Interviewer: What surface does the binder cover on this death-on-curing family toxin, part of a type II toxin-antitoxin system from Fodinicurvata?

The target, possibly one domain of the protein: MSVNSYVWPHPQAVVDRLARFMEDHDEKLVVTSPDDLSAGFERARTYADYDPQATAALLSALVFEGIVTRHALLDGNKRLAWLAAMTFLVMNGIYLDAPEEDAYEAGMSVIRHETTVADLASFIERYSRPLVE

The starting design, a 93-residue minibinder: GLTKKQKRDLEYFAEKIHDVDLADFDAIKSYLDKARVAVRATGDKKFIASFEKYAKMFENVKNSGLTLKKKVQVLNIVMTAVLTLLSDKIDAS

The predicted pose of the binder on its target:
């Protein structure tokens, strides 16, 4: 029954990286709700405490959903959600190698309530590869 | 755990890694190589192993056949993982 402990992204580190990217494109990252930002990052960690059988794919999908639905930024919530989800995967030895347009649509479909977080987890699992062989 | 010097050294490298041009692979390698000394000095085996895993990921991306644009995209994620690791260690001290 050995379940690997997952390593979790540091919220401020992820936010700072997105802010640097946005600044390079003359955009300013504005946190409109610090509490919602914190809650967005905690969603998947809380779920993992509840369900120790949760896969990395499911947990990364919950990272995405938790951040995007809390909408804690004025702009850039989708980008934050993907950066956080992909950072979670990389920290746990996994790289999401999906076509850009497919990843965009998979994320948008969840946002639009056309698919579930479980559907997003399936997408992530399909395109996940070990980062270090 | 960390000494005052160890914390200062890790903070320094976290700042350099945050600011580095992701297309400047030599600069990234230089900062990771120097940061390794500070990381190993902590004696924290799990922290060291995680750092070495991410440093290996950087080398794999650098040496891959990916386009420069794709390498930078992947390195943005890998370096975010390094920053998370360093920040967690610094905050725990």
């Amino acid at each position: 029954m050995s379940v690997n402990s997952y390593v979790w992204p540091h919220p401020q580190a992820v936010v700072d990286r997105l802010a640097r990217f946005m600044e390079d494109h003359d955009e300013k990252l504005v946190v409109t709700s610090p509490d919602d930002l914190s809650a967005g990052f905690e969603r998947a960690r809380t779920y993992a405490d509840y369900d120790p059988q949760a896969t990395a794919a499911l947990l990364s999908a919950l990272v995405f959903e938790g951040i995007v639905t809390r909408h804690a930024l004025l702009d850039g919530n989708k980008r934050l959600a993907w950066l956080a989800a992909m950072t979670f995967l990389v920290m746990n030895g996994i790289y999401l190698d999906a076509p850009e347009e497919d990843a965009y649509e998979a994320g948008m479909s969840v946002i639009r309530h056309e698919t579930t977080v479980a559907d997003l987890a399936s997408f992530i699992e399909r395109y996940s590869r070990p980062l270090v062989e | 755990g960390l000494t005052k010097k160890q914390k200062r050294d890790l903070e320094y490298f976290a700042e350099k890694i945050h600011d580095v041009d992701l297309a400047d692979f030599d600069a990234i390698k230089s900062y990771l190589d120097k940061a390794r000394v500070a990381v190993r000095a902590t004696g924290d085996k799990k922290f060291i192993a995680s750092f070495e895993k991410y440093a290996k990921m950087f080398e794999n991306v650098k040496n891959s056949g990916l386009t420069l644009k794709k390498k930078v995209q992947v390195l943005n994620i890998v370096m975010t993982a390094v920053l998370t690791l360093l920040s967690d260690k610094i905050d725990a001290s």

Designer: It covers a helix and adjoining loop carrying the target's His10, Asp16, Arg17 and Arg20, a largely nonpolar patch around Met86, Val90 and Met91, and residues near the C-terminus. The binder's fourth helix makes most of the contacts, flanked by its first and third. All structures and binding effects here are computed, not measured.

Interviewer: Take Y54W. The binder's Tyr54 packs against target Met91 and hydrogen-bonds to its backbone. What happens?

Designer: The edit is predicted to diminish binding. The complex has no reliable modelled arrangement, so I can't describe new contacts. The larger ring may simply not fit.

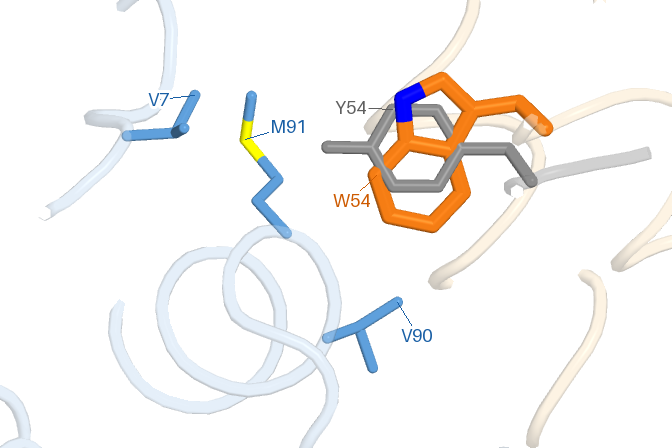
Y54W near target Val7, Val90 and Met91, with the old side chain gray, the new one orange and target residues blue. Each close-up shows one of several predicted models, with close polar atoms joined by dashes; the text goes by what most predictions agree on, which may be fewer bonds.

Interviewer: And K53R? Lys53 also hydrogen-bonds to the backbone of target Met91.

Designer: Predicted binding is about the same. Arginine only grazes that methionine, which suggests the hydrogen bond is dispensable. The starting sequence remains the working design.

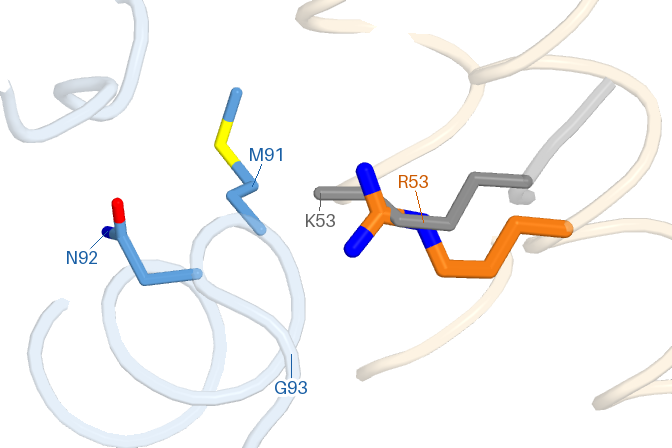
K53R beside target Met91, Asn92 and Gly93.

Interviewer: What about V20I/K56E/L83E? Lys56 rests on target Val132, while Val20 brushes target Arg20 and Leu83 brushes target Ala13 and Arg17.

Designer: The predicted effect is neutral. Ile20 and Glu56 make little contact. Glu83 forms a salt bridge with target Arg17 but sits near the negative target Asp16, so attraction and repulsion may cancel.

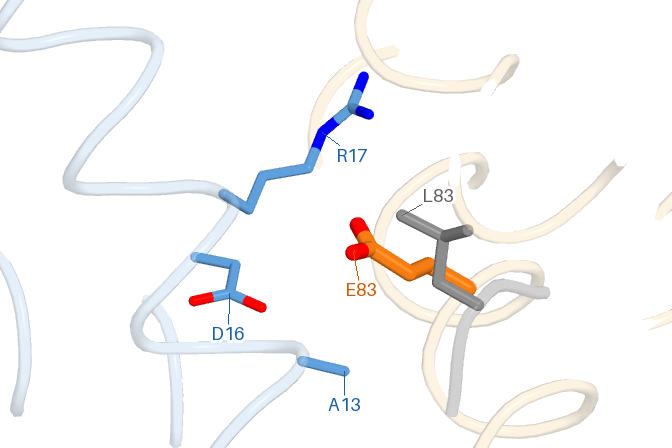
L83E with target Ala13, Asp16 and Arg17.

Interviewer: In T84S, the threonine packs on target Pro9, His10 and Met91 and hydrogen-bonds to the His10 backbone. How does serine fare?

Designer: It is predicted to bind far more tightly, and this becomes the working design. Serine keeps the hydrogen bond and the packing on target His10 and Met91, but leaves Pro9. I infer a cramped spot, where the hydroxyl is useful and threonine's extra methyl gets in the way.

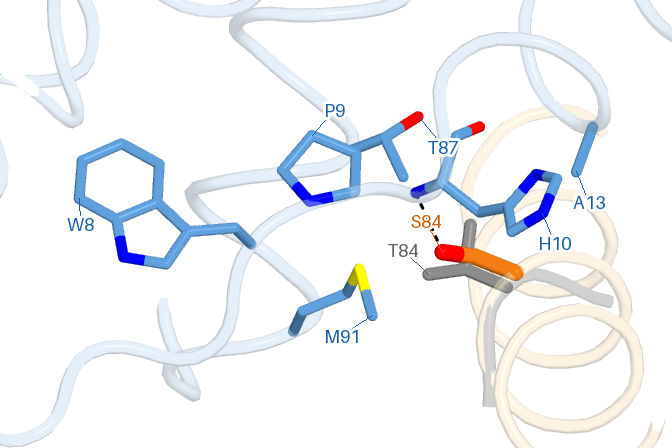
T84S among target Trp8, Pro9, His10, Ala13, Thr87 and Met91.

Interviewer: Now K53R/M57A/S87M. Lys53 bonds to the backbone of target Met91, Met57 lies on target Val90 and Leu131, and Ser87 touches target His10.

Designer: This candidate is superior by the score, so all three edits carry forward. Arg53 has no lasting contact, Ala57 keeps only target Leu131, and Met87 stretches across target His10, Gln12 and Ala13. That wider coverage may help, but no single edit can take the credit.

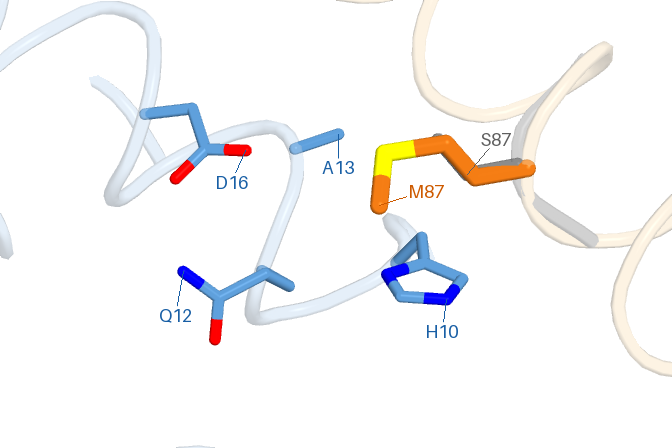
S87M against target His10, Gln12, Ala13 and Asp16.

Interviewer: The binder's Leu83 now packs on target Ala13 and Arg17. What does L83F do?

Designer: Expected affinity hardly moves. The ring lies on target Ala13 and Asp16, apparently trading one contact for another, and leucine stays.

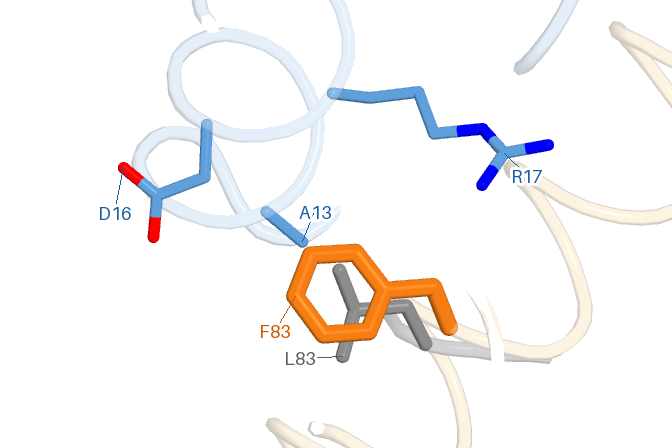
L83F beside target Ala13, Asp16 and Arg17.

Interviewer: And I17W, where the binder's Ile17 uses its backbone to hydrogen-bond with target Arg17?

Designer: It is level with the working design by the score. Tryptophan covers target Asp16, Arg17 and Arg20, and its backbone bonds to Arg20. However, the binder's Asp19 loses its salt bridge to that arginine, which may offset the gain.

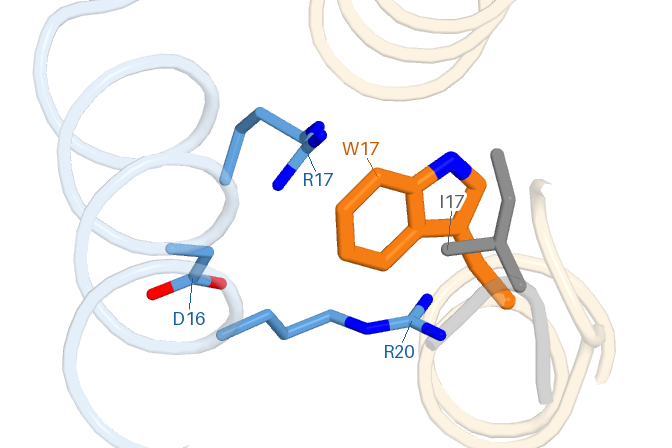
I17W with target Asp16, Arg17 and Arg20.

Interviewer: Ile77 sits on target Met86, Thr87 and Val90. What comes of I77Y?

Designer: It is expected to enhance affinity and joins the working design. Tyrosine packs on target Leu83, Met86 and Val90. The binder's Leu66 and Val74 also gain contact with target Tyr95, and its Val78 with target Val90. The broad ring probably fills this nonpolar patch better and helps its neighbours settle.

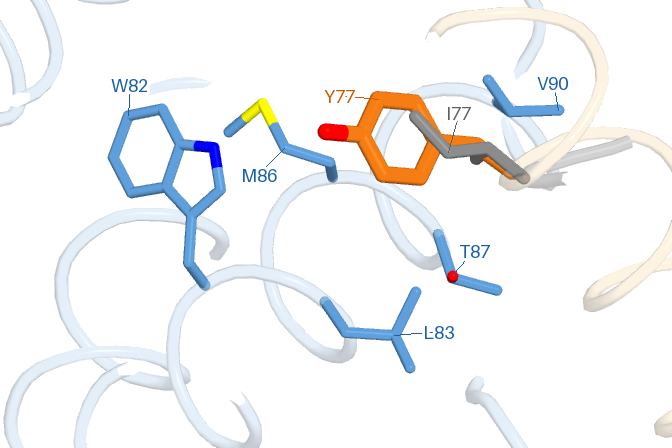
I77Y among target Trp82, Leu83, Met86, Thr87 and Val90.

Interviewer: Consider Y54F/N60M/V74L. Tyr54 packs on target Met91, Asn60 bonds to the backbone of target Leu131, and Val74 meets target Tyr95.

Designer: The predicted effect is negative. Phe54 touches target Val90 and Met91, Met60 reaches target Val132, and Leu74 stays on target Tyr95, which the binder's Leu66 leaves. Losing that packing or Asn60's hydrogen bond could be the cost, though the edits can't be separated.

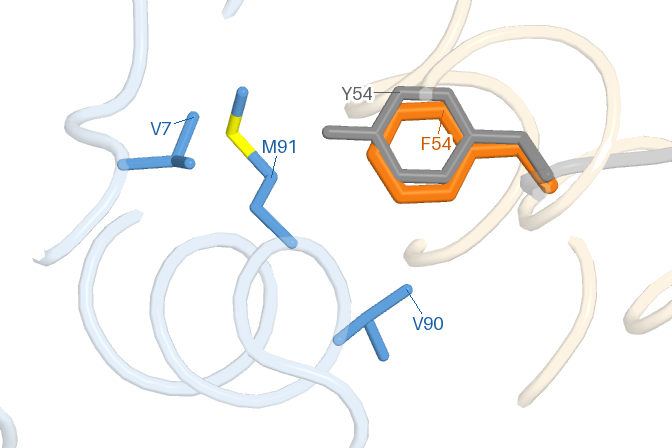
Y54F near target Val7, Val90 and Met91.

Interviewer: How about Y54S/A81I/S84P? All three original residues touch target Met91, and Ser84 also bonds to the backbone of target His10.

Designer: The candidate is far inferior by the score, and its placement on the target is uncertain. Proline removes the hydroxyl and can distort a helix, isoleucine adds bulk, and serine removes an aromatic ring. Any of these could be responsible.

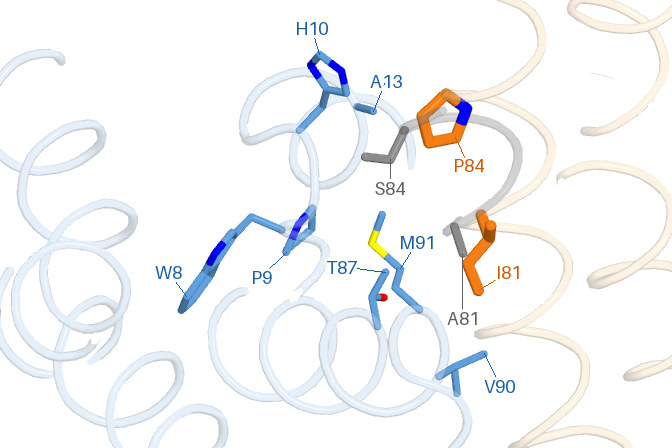
S84P and A81I near target Pro9, His10, Val90 and Met91.

Interviewer: Val61 only skims target Leu131. What does V61A change?

Designer: Very little in predicted binding. Alanine skims the same leucine, so this position seems peripheral. A few polar contacts appear elsewhere without any net benefit.

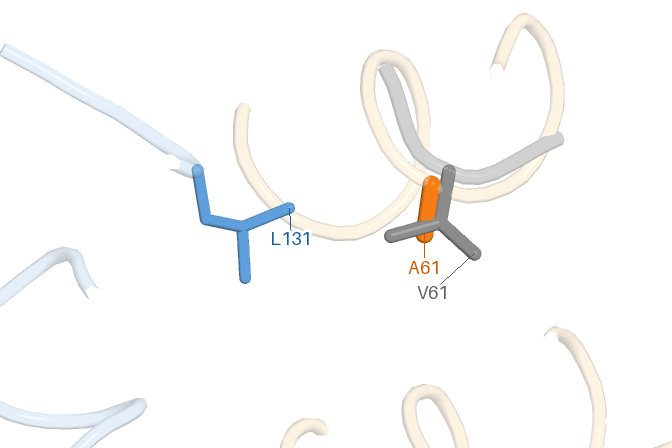
V61A beside target Leu131.

Interviewer: Then K70M, replacing a lysine that hydrogen-bonds to the backbone of target Ala98?

Designer: The predicted effect is negligible. Methionine cannot make that bond and only lightly touches target Leu96, Asp97 and Ala98.

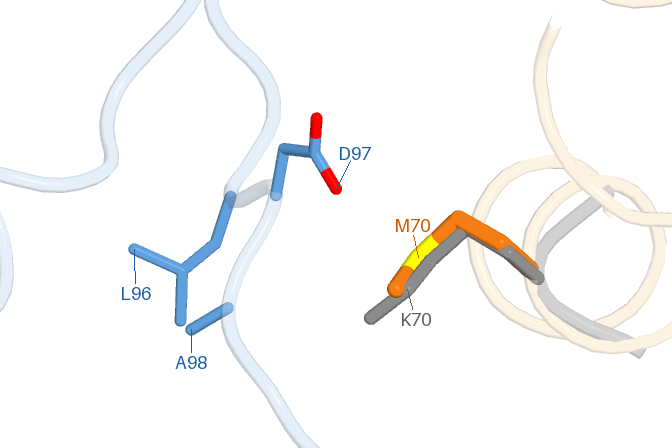
K70M with target Leu96, Asp97 and Ala98.

Interviewer: And K70A, at that same lysine bonded to target Ala98?

Designer: Again, expected affinity is about unchanged, although alanine holds no steady contact. Together, the two candidates suggest that the bond adds little, perhaps because water competes for it. Lys70 stays.

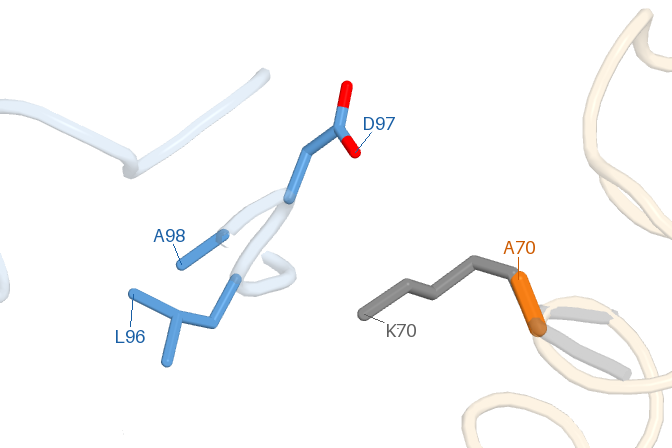
K70A with target Leu96, Asp97 and Ala98.

Interviewer: Take K56V/L83N/S84Y. Lys56 grazes target Val132, Leu83 packs on target Ala13 and Arg17, and Ser84 bonds to target His10 and touches target Met91.

Designer: This one is predicted to bind much more weakly. Val56 loses contact and Asn83 just brushes target Ala13. Tyr84 packs on target Pro9, His10, Ala13 and Met91, but bonds to the backbone of Trp8 instead. A large ring in a tight spot may push the helix aside, though the other edits could contribute.

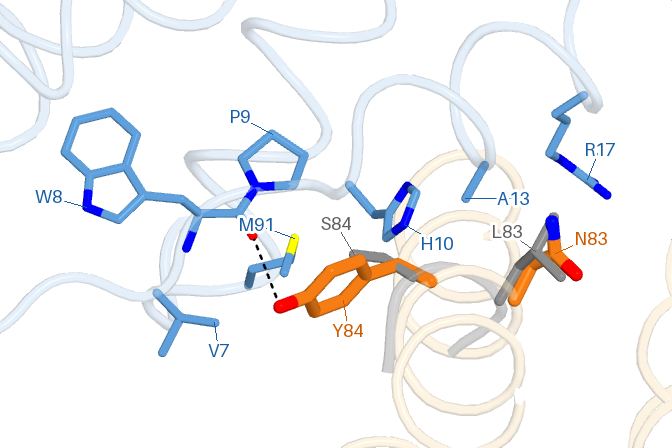
S84Y and L83N near target Trp8, Pro9, His10, Ala13, Arg17 and Met91.

Interviewer: What of Q73E, where Gln73 makes faint contact with target Glu100?

Designer: By the score, it is about even. The new glutamate has no stable contact, so it may avoid the like charge at little cost.

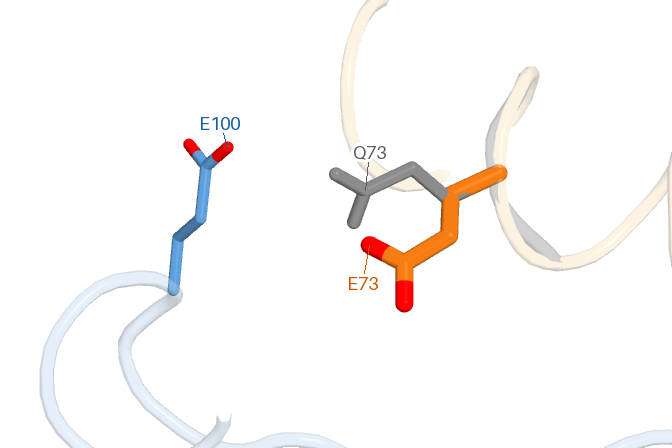
Q73E near target Glu100.

Interviewer: Glu15 forms a salt bridge with target Arg20. How does E15N turn out?

Designer: Predicted binding holds roughly steady. Asparagine makes no lasting contact, so the bridge looks expendable, possibly because the binder's Asp19 also pairs with that arginine in the working design.

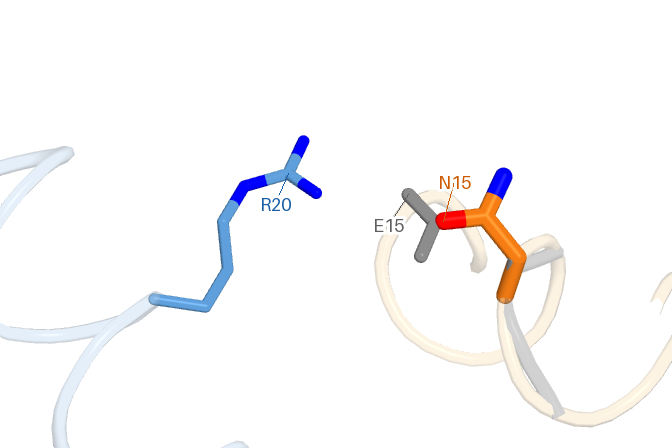
E15N near target Arg20.

Interviewer: And E15R/I17L/S84T? Glu15 pairs with target Arg20, Ile17's backbone bonds to target Arg17, and Ser84 contacts target His10 and Met91.

Designer: That is expected to reduce affinity sharply. Arg15 makes no steady contact, Leu17 hardly reaches target Arg17, and Asp19 loses its salt bridge. Thr84 keeps the hydrogen bond and presses on target Pro9 again. The earlier single edit makes threonine a likely cause, but a positive charge near target Arg20 may also hurt.

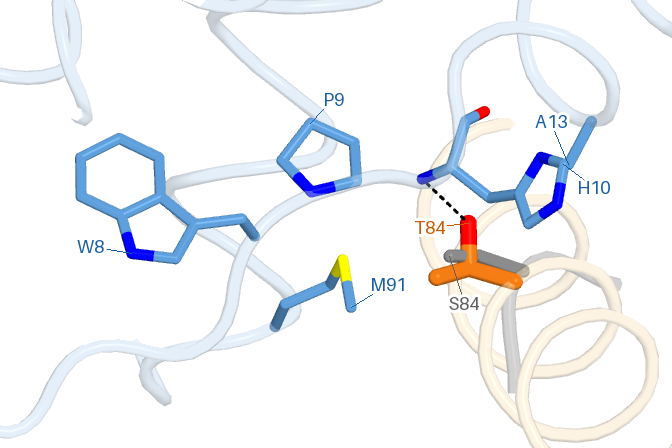
S84T among target Trp8, Pro9, His10, Ala13 and Met91.

Interviewer: Now N76S/A81Y/L83R. Asn76 hydrogen-bonds to target Arg17, Ala81 packs on target Met91, and Leu83 lies on target Ala13 and Arg17.

Designer: The predicted effect is strongly negative. Tyr81 still touches target Met91, and Arg83 gains a salt bridge with target Asp16. But Ser76 only grazes target Arg17, and the binder's Ile17, His18 and Thr80 each lose an interaction with it. A loosened hold on that arginine, or crowding at position 81, could explain the drop.

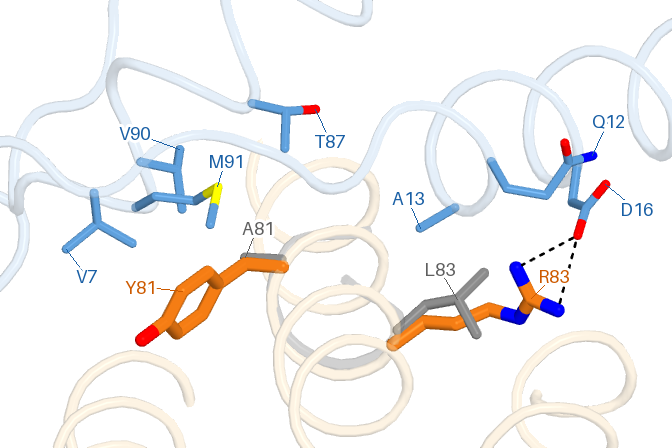
L83R and A81Y near target Ala13, Asp16, Val90 and Met91.

Interviewer: What about T80V? Thr80 packs on target Val14, Arg17 and Thr87 and hydrogen-bonds to Arg17.

Designer: It is predicted to bind about as tightly. Valine keeps the same packing without the hydroxyl, while the binder's His18 picks up a bond to target Arg17. Shape may matter more than polarity here, and threonine stays.

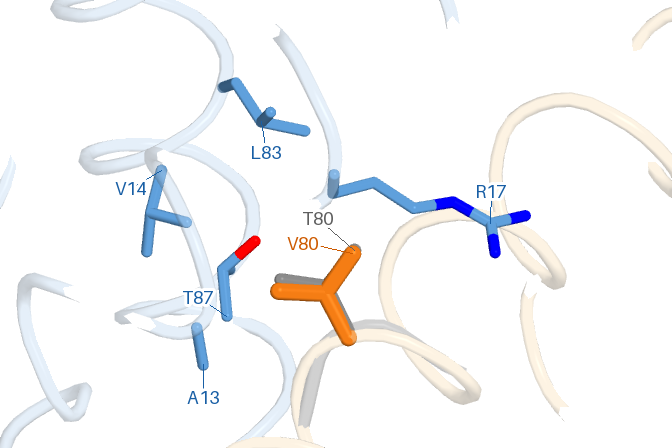
T80V among target Ala13, Val14, Arg17, Leu83 and Thr87.

Interviewer: Which design is best overall?

Designer: The one carrying K53R/M57A/I77Y/S84S's accompanying changes is best written in full as K53R/M57A/I77Y/T84S/S87M. It is far superior to the start by the score, and its interface is modelled with confidence.

Its sequence: GLTKKQKRDLEYFAEKIHDVDLADFDAIKSYLDKARVAVRATGDKKFIASFERYAKAFENVKNSGLTLKKKVQVLNYVMTAVLSLLMDKIDAS

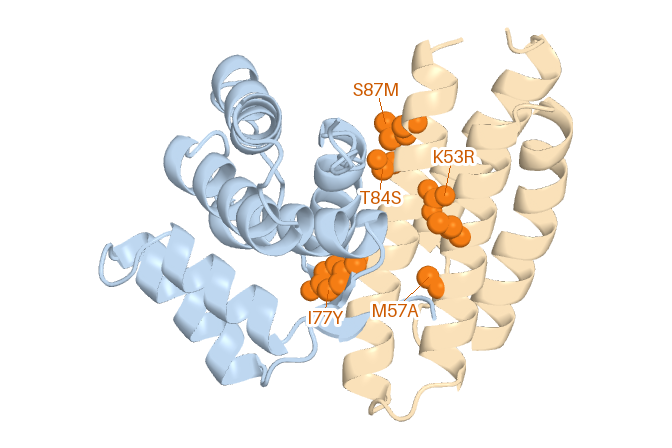
The whole final complex, with the target pale blue, the binder pale orange and side chains that differ from the start as orange spheres.

Interviewer: So what does this target want from a binder?

Designer: The predictions favor a closely fitted fourth helix. The clearest preferences are a small serine at binder position 84, bonded to the backbone of target His10, and a tyrosine at 77 over target Leu83, Met86 and Val90. Met87 and Ala57 belong to a favorable combination, though their separate worth is unknown.

Around target Met91, the predictions favor keeping the binder's Tyr54 and a small Ala81. Around target Arg17, they favor keeping Asn76 as a hydrogen-bond partner, with threonine or valine at 80. Asn60 and Val74 are also worth retaining. The support for Ala81, Asn76, Asn60 and Val74 comes only from combined edits.

Binder positions 15, 17, 53, 61, 70 and 73 tolerate the single edits tried, and 83 accepts phenylalanine. Avoid tryptophan at 54 and anything bulkier than serine at 84, and be wary of bulk at 81. An extra salt bridge or a wider contact does not by itself improve predicted binding on this surface.